Researcher: Which surface does the binder cover? The target is a DUF4258 domain-containing protein from Pseudomonadota.

Target sequence: MNDANMQRIIRELAQKSENVFFEPHAKKRMRQRNITPTQVYACLRKGVIDEPAHENIRGNWKCTLRHQHAGDLVRLTAVIEKDENGDWIAVVTVF

Starting binder, an 84-residue minibinder: MSKEDKIIEVLEIFLDGASGENPEEEGVGADPREQMVSIAENALESEDDGAETFLRGMRRMAAIYEKYFKDPGLLEKIERIIKS

Computed backbone of the complex, before any changes:
């Protein structure tokens, strides 16, 4: 999978909040950095790949996205997860 | 099992896990309750079956939280309830 394709898939999935889930570490980082879910959704929907997409050991595609929202730079790591109901996004961390 | 019974059983499992031991590394972030509220809100707003939307979200929560709860079979248990 290339960066443009991964970015497109993430943007499509993130149109519905029901496709986006936050790992506990990401929730902790958001509180530490005062990053809101709204800023995370903006990054998923409008962000650009900041570190190249790659397949992790489990076969899931992972990337880092960045987005400037209202003067704040948000960077996050997302994984495209898959189950029998389809693909979904796990937000692994926020910077 | 009815969809309502499935929802109740899944909620009991997650709320029991949330009141138990939390991983020290993820302390405050390991509490699933805020995200469970979000899943419920998504289900209420869904154009599809709300119960199915909720259960689908909770299965994904199980995939994320399994290593943070001291319940190594969490995902398998949740999947069995949903499919029952």
């Amino acid at each position: 999978m290339n960066d443009a394709n991964m970015q497109r898939i993430i943007r499509e999935l993130a149109q519905k909040s029901e496709n986006v889930f936050f790992e506990p570490h990401a929730k902790k980082r958001m509180r530490q950095r005062n990053i809101t879910p709204t800023q995370v959704y903006a990054c998923l929907r409008k962000g650009v790949i900041d570190e190249p997409a790659h397949e992790n050991i489990r076969g899931n595609w992972k990337c880092t996205l960045r987005h400037q929202h209202a003067g704040d730079l948000v960077r996050l790591t997302a994984v495209i997860e898959k189950d029998e109901n389809g693909d979904w996004i796990a937000v692994v961390t926020v910077f | 099992m009815s969809k309502e019974d499935k929802i109740i059983e899944v909620l009991e499992i997650f709320l029991d896990g949330a009141s138990g031991e939390n991983p020290e590394e993820e302390g405050v972030g390991a509490d699933p309750r805020e995200q469970m509220v979000s899943i419920a809100e998504n289900a209420l707003e869904s154009e599809d079956d709300g119960a199915e939307t909720f259960l689908r979200g909770m299965r994904r929560m199980a995939a994320i939280y399994e290593k943070y709860f001291k319940d190594p079979g969490l995902l398998e248990k949740i999947e069995r309830i949903i499919k029952s």

Modeller: It covers target F21 and W88, on strands, and helical P24. Around them lie the target's acidic E18, E23, D83 and E84 and basic K27, K28 and R31. All structures and binding effects here are computed from modelled interfaces, not measured.

Researcher: The first step is I64L/K83H. Binder I64, in helix 3, rests against target F21, E23 and W88, while K83, in helix 4, forms a salt bridge with target E84. Can the variant out-bind the starting design?

Modeller: Yes, it is predicted to, and becomes the incumbent. L64 keeps those neighbours and adds target A90, while H83 hydrogen-bonds to E84. Leucine, branching farther from the backbone, may fit better, but either replacement could be responsible.

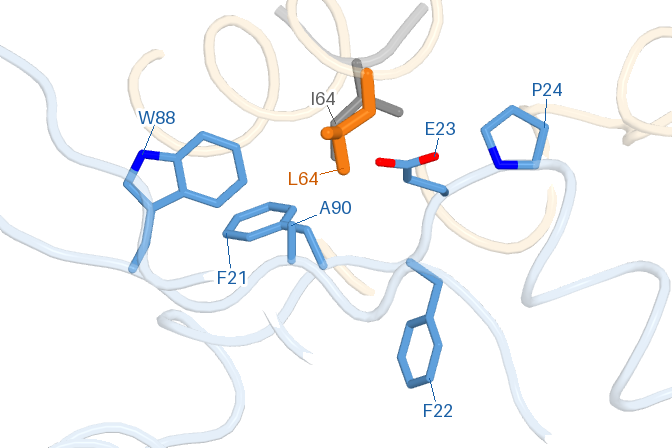
I64L beside target F21, E23, W88 and A90, with the old side chain gray, the new one orange and target residues blue. Throughout, dashed lines are the polar contacts of just the one model drawn; the text counts only contacts that most of the models share.

Researcher: Binder M61, in helix 3, only grazes target F21. Where does M61Q land relative to the incumbent?

Modeller: Far below it, in the prediction. Q61 hydrogen-bonds to the target's F22 backbone, but binder Q35 loses its bond there, and binder E34 its salt bridge to target K27. The new amide seems to displace an existing partner.

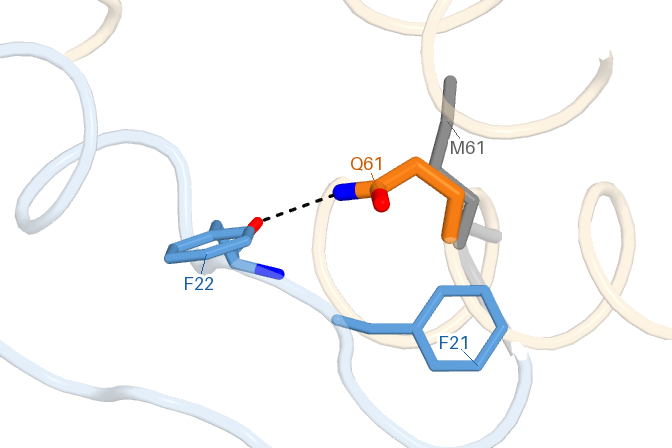
M61Q beside target F21 and F22.

Researcher: Binder loop residue G27 skims target P24, H25 and K28. R56, in helix 3, pairs with target E18 and touches N85. Does G27V/R56S cost us anything?

Modeller: Yes, much predicted binding is lost. V27 holds no contact, and S56 hardly reaches E18. The missing salt bridge is a plausible cause, though valine could also strain the loop.

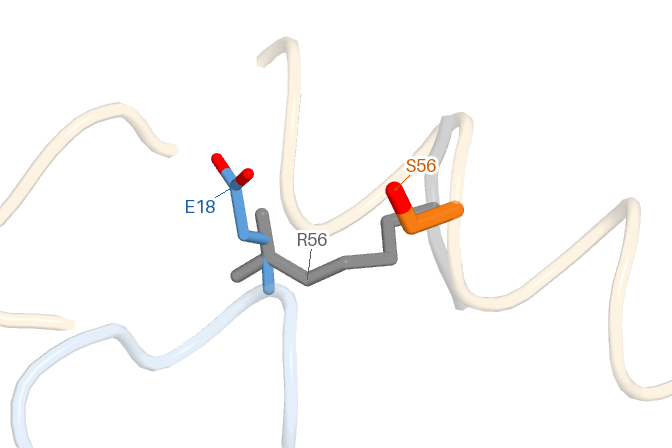
R56S near target E18, with the old binder laid onto the new pose.

Researcher: Binder E25, in a loop, brushes target K28, and A63, in helix 3, has no stable contact. Can E25W/A63V out-bind the incumbent?

Modeller: Yes, the predictions say it can, and both replacements carry forward. V63 reaches target W88, binder V28 settles against target P24, and W25 finds no lasting partner. Valine plausibly extends the nonpolar patch, though its effect is not isolated.

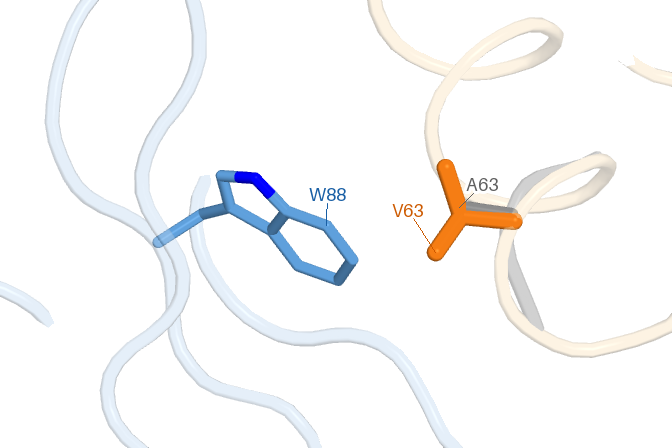
A63V beside target W88.

Researcher: In binder helix 3, G57 just meets target F21, and L64 lies against F21, E23, W88 and A90. Where does G57D/L64E land?

Modeller: Far below the incumbent, with no reliable binding pose predicted. Both replacements bring acids toward the aromatic patch, where shedding water would probably be costly.

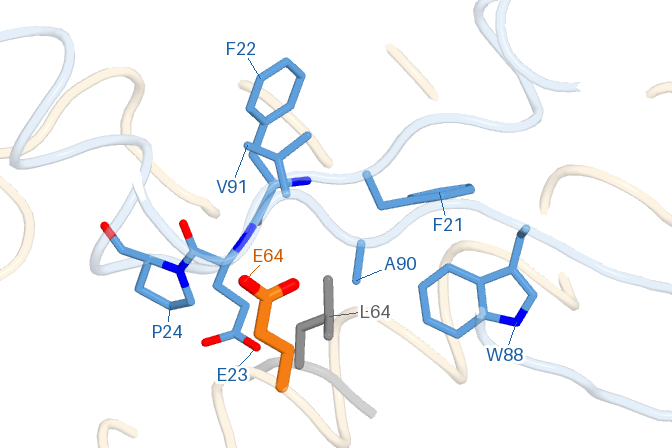
L64E near target F21, E23, W88 and A90, with the variant laid onto the earlier design's pose.

Researcher: Binder I39, in helix 2, covers target F21, and Y65, in helix 3, covers P24. Does I39A/Y65R cost anything?

Modeller: Yes, the predicted loss is large, and the binder's placement becomes uncertain. Alanine may leave a gap over F21, while arginine puts charge where a ring met proline. Either could suffice.

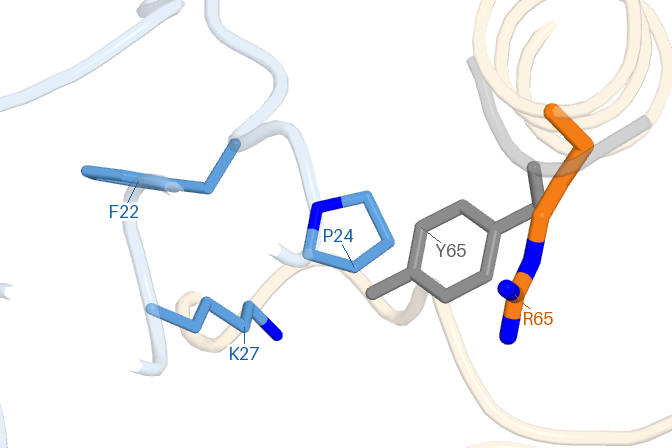
Y65R near target F22, P24 and K27.

Researcher: Binder E34, in helix 2, forms a salt bridge with target K27, and loop residue S46 grazes E18. Can E34D/S46E beat the incumbent?

Modeller: No, it falls far short in the model. D34 scarcely reaches K27, E46 puts negative charge beside E18, and binder R56 loses its bridge to E18. Shorter reach and repulsion may both contribute.

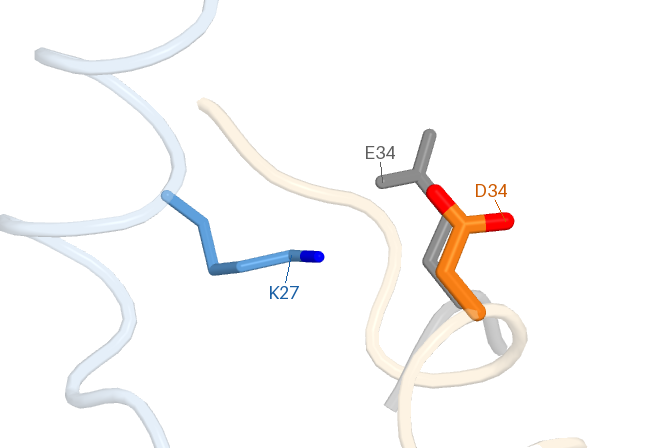
E34D near target K27.

Researcher: Binder N42, in helix 2, hydrogen-bonds to target S17 and touches E18. Y68, in helix 3, leans on target P24. Where does N42D/Y68F land?

Modeller: Well below the incumbent, by prediction. D42 bonds to S17 and the E18 backbone, but F68 loses hold of P24, as does binder V28. The acid near E18 or the missing tyrosine hydroxyl could be responsible.

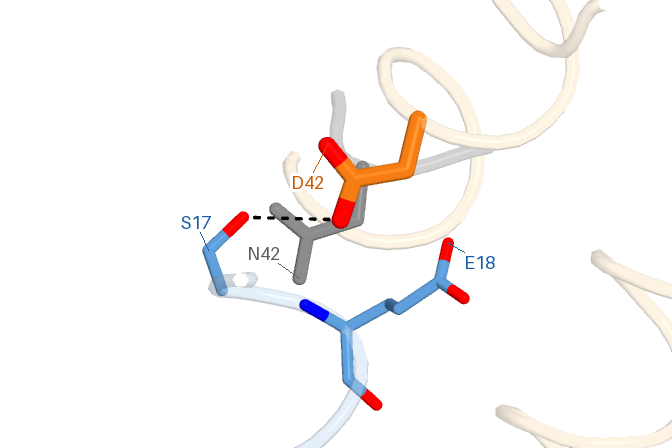
N42D beside target S17 and E18.

Researcher: Does N42E alone, replacing that same partner of target S17 and E18, cost anything?

Modeller: Yes, predicted binding drops sharply. E42 keeps the same contacts, and only binder T53's touch on target E18 goes. The contacts explain little, but I infer that a longer, negative side chain sits poorly beside E18.

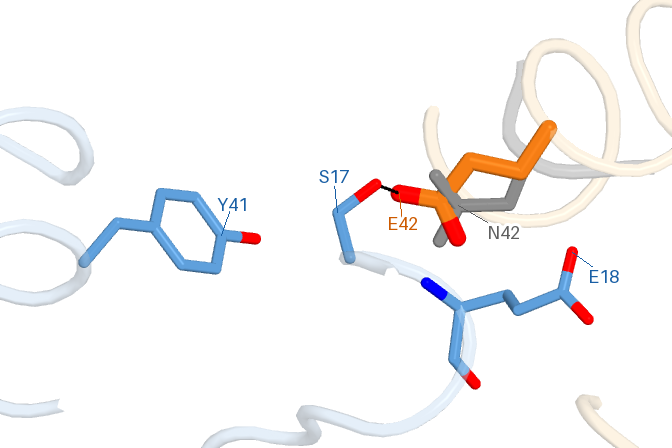
N42E near target S17, E18 and Y41.

Researcher: Binder S19, in helix 1, has no regular contact with the target. Can S19N out-bind the incumbent?

Modeller: Yes, in the model it can, and it becomes the incumbent. N19 makes no contact either, yet binder K67 gains a salt bridge and Y68 a hydrogen bond, both to target E23. The effect looks indirect, and the contacts do not show how it arises.

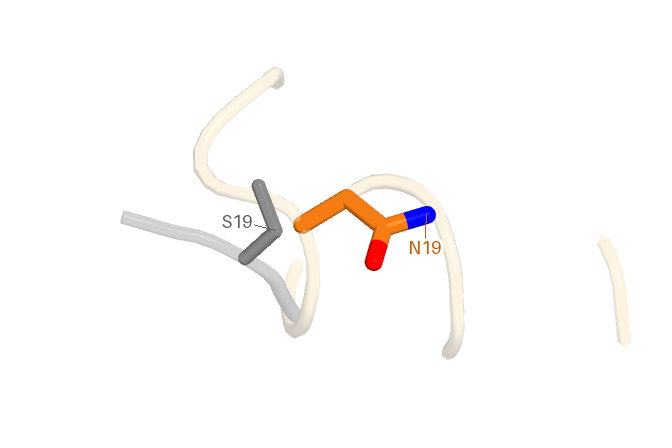
S19N, with no target residue close enough to be drawn.

Researcher: Binder loop residue A30 touches target P24, and N42 now bonds to both the side chain and backbone of target S17. Where does A30E/N42K land?

Modeller: Below the incumbent, as predicted binding goes. E30 adds contact with target K27, and K42 bonds to target Y41 and the S17 backbone. However, the S17 side-chain bond and both links to E23 disappear, which may outweigh those additions.

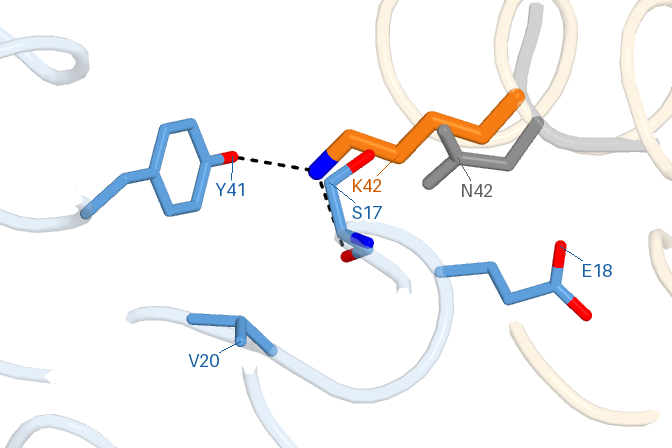
N42K near target S17, E18, V20 and Y41.

Researcher: Binder V63 touches target W88, and L64 nestles among F21, F22, E23, W88 and A90. Does V63D/L64W cost anything?

Modeller: Yes, the computed loss is severe, and no dependable pose emerges. Tryptophan may be too bulky for leucine's space, and aspartate is probably a poor partner for the W88 ring.

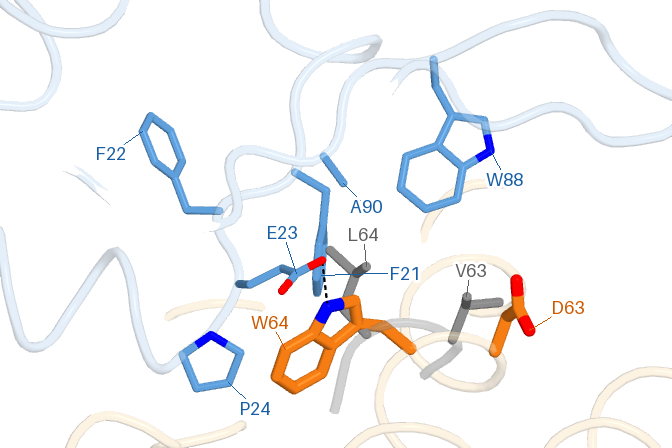
L64W and V63D near target F21, E23, W88 and A90.

Researcher: Binder V28, in the loop, sits against target P24, and K67, in helix 3, pairs with E23. Can V28R/K67Y out-bind the incumbent?

Modeller: No, it is predicted to fall short. R28 only brushes target K28, Y67 holds no contact, and binder Y68 loses its bond to E23. Giving up both nonpolar contact and a charge pair probably explains it.

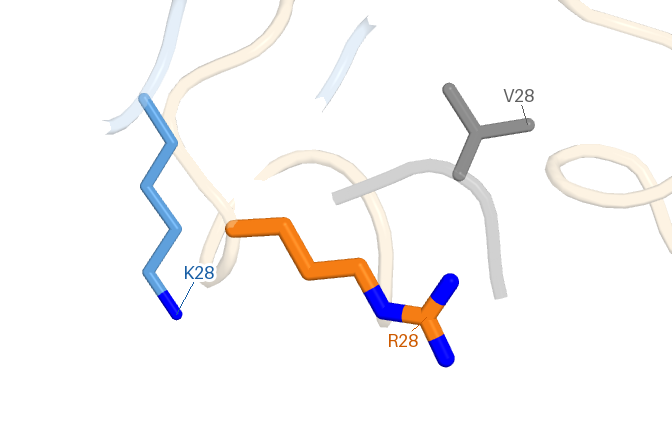
V28R near target K28, with the old binder laid onto the new pose.

Researcher: Binder Q35, in helix 2, touches target F22 and bonds to its backbone, while N42 holds S17. Where does Q35E/N42A land?

Modeller: The prediction puts it below the incumbent. E35 turns to a salt bridge with target K27. A42 still touches S17 and E18 but has no side-chain bonding group, and both links to target E23 go. The new bridge apparently cannot repay those losses.

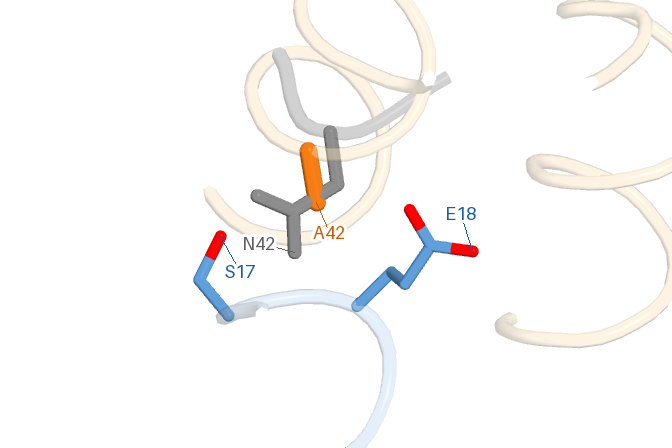
N42A beside target S17 and E18.

Researcher: Binder T53, in helix 3, is marginally in touch with target E18. Does T53S cost anything?

Modeller: No, predicted binding holds about level, and the incumbent stays. S53 has no steady partner, and binder R56 and H83 lose their links to target E18 and E84. The tie suggests those links are not each essential.

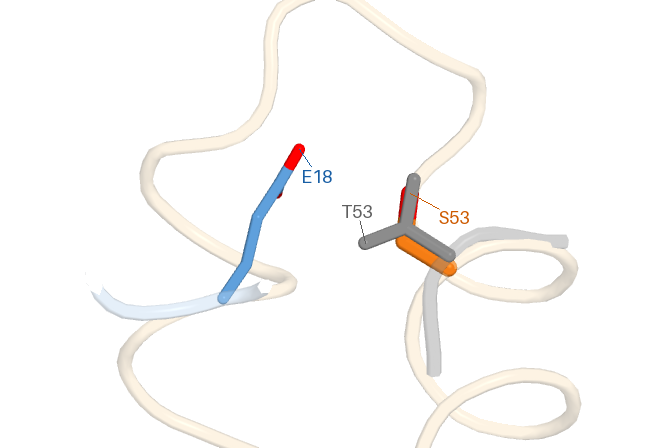
T53S near target E18.

Researcher: With binder N42 bonded to target S17 and G57 grazing F21, can N42E/G57M beat the incumbent?

Modeller: No, it is predicted to fall far short. M57 reaches target E18 and F21, but E42 misses the S17 backbone, and binder S46 and K67 lose their links to target E18 and E23. N42E already fared badly alone, so methionine's effect is unclear.

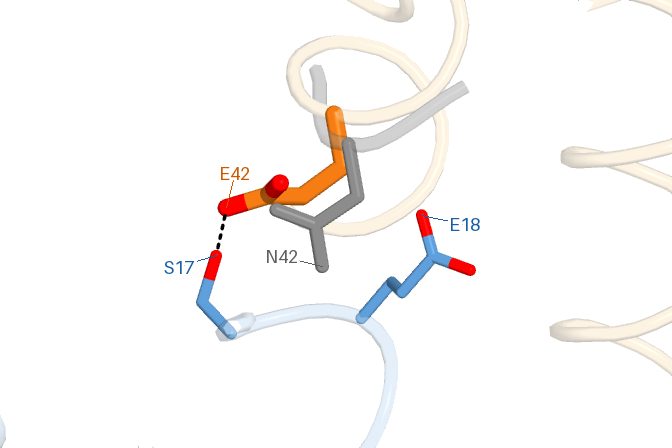
N42E beside target S17 and E18.

Researcher: Binder loop residue G29 skims target K28, and L64 fills the space by F21 and W88. Where does G29S/L64E land?

Modeller: Far below in the predictions, without a trustworthy pose. Both variants containing L64E behave this way, which suggests that charge is unwelcome there, though neither isolates it.

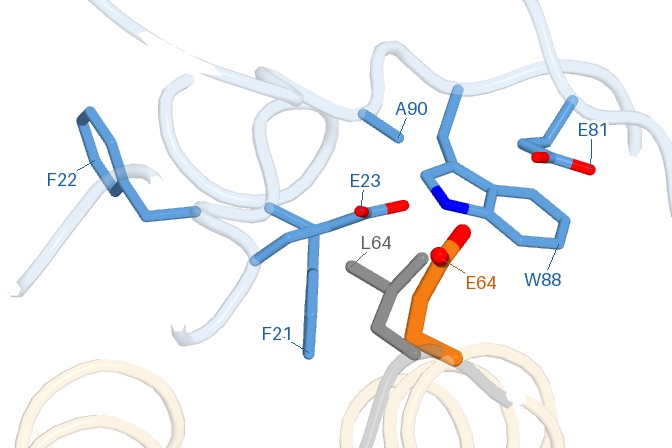
L64E near target F21, E23, W88 and A90.

Researcher: Binder E34 pairs with target K27. Does E34R cost anything?

Modeller: Yes, a great deal of predicted binding. R34 finds no stable partner, and binder Y68 loses its bond to target E23. Together with the aspartate variant, this suggests that K27 calls for both negative charge and glutamate's reach.

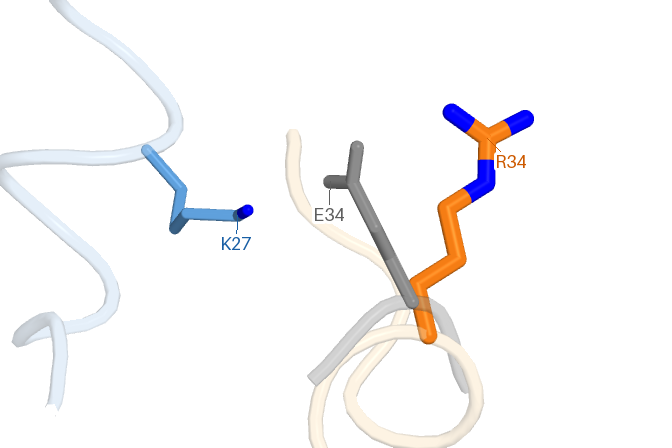
E34R near target K27.

Researcher: Binder Q35 and N42 bond to the backbone of target F22 and S17, respectively. Can Q35E/N42E out-bind the incumbent?

Modeller: No, the prediction leaves it far short. E35 again pairs with target K27, while E42 brings like charge near target E18, and both backbone bonds go. Glutamate ordinarily cannot donate a hydrogen bond as an amide does. The loss exceeds that of Q35E/N42A, implicating the acid at 42.

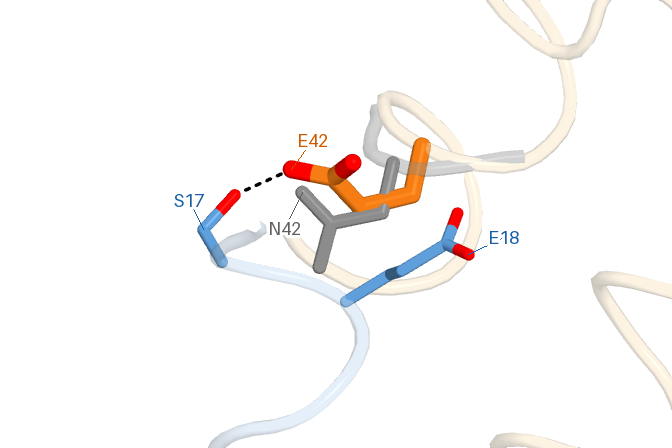
N42E beside target S17 and E18.

Researcher: Which design is best overall?

Modeller: The one carrying S19N/E25W/A63V/I64L/K83H. It is predicted to bind far better than the start, with a confidently modelled interface.

Its sequence: MSKEDKIIEVLEIFLDGANGENPEWEGVGADPREQMVSIAENALESEDDGAETFLRGMRRMAVLYEKYFKDPGLLEKIERIIHS

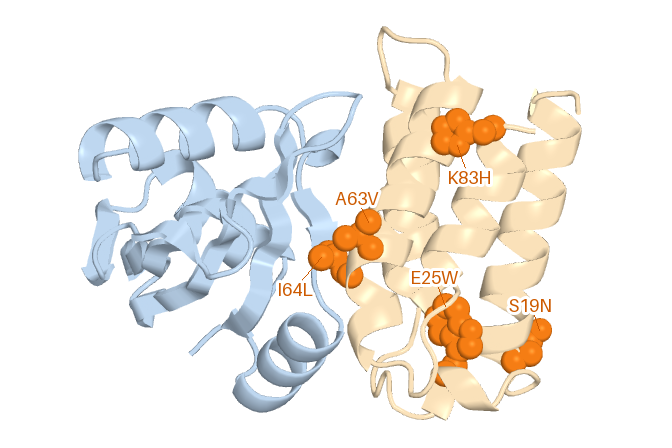
The final complex, with the target pale blue, the binder pale orange and side chains that differ from the start as orange spheres.

Researcher: What does this target want from a binder?

Modeller: The predictions favor a nonpolar centre: binder L64, V63 and I39 over target F21 and W88, with Y65, Y68 and V28 against target P24. Most of that evidence comes from paired replacements, so individual shares are uncertain.

Around it, they favor neutral amides at binder 35 and 42 for target F22 and S17, glutamate at 34 for target K27, and K67 and Y68 for target E23. Binder arginines 56, 59 and 60 meet target E18 and D83, though 59 and 60 were never varied. Asparagine at binder 19 is favored despite making no contact.

They argue against charge or great bulk in the centre, acids at binder 42 beside target E18, positive charge at 34, and glutamine at 61, where a new hydrogen bond comes at the expense of existing ones.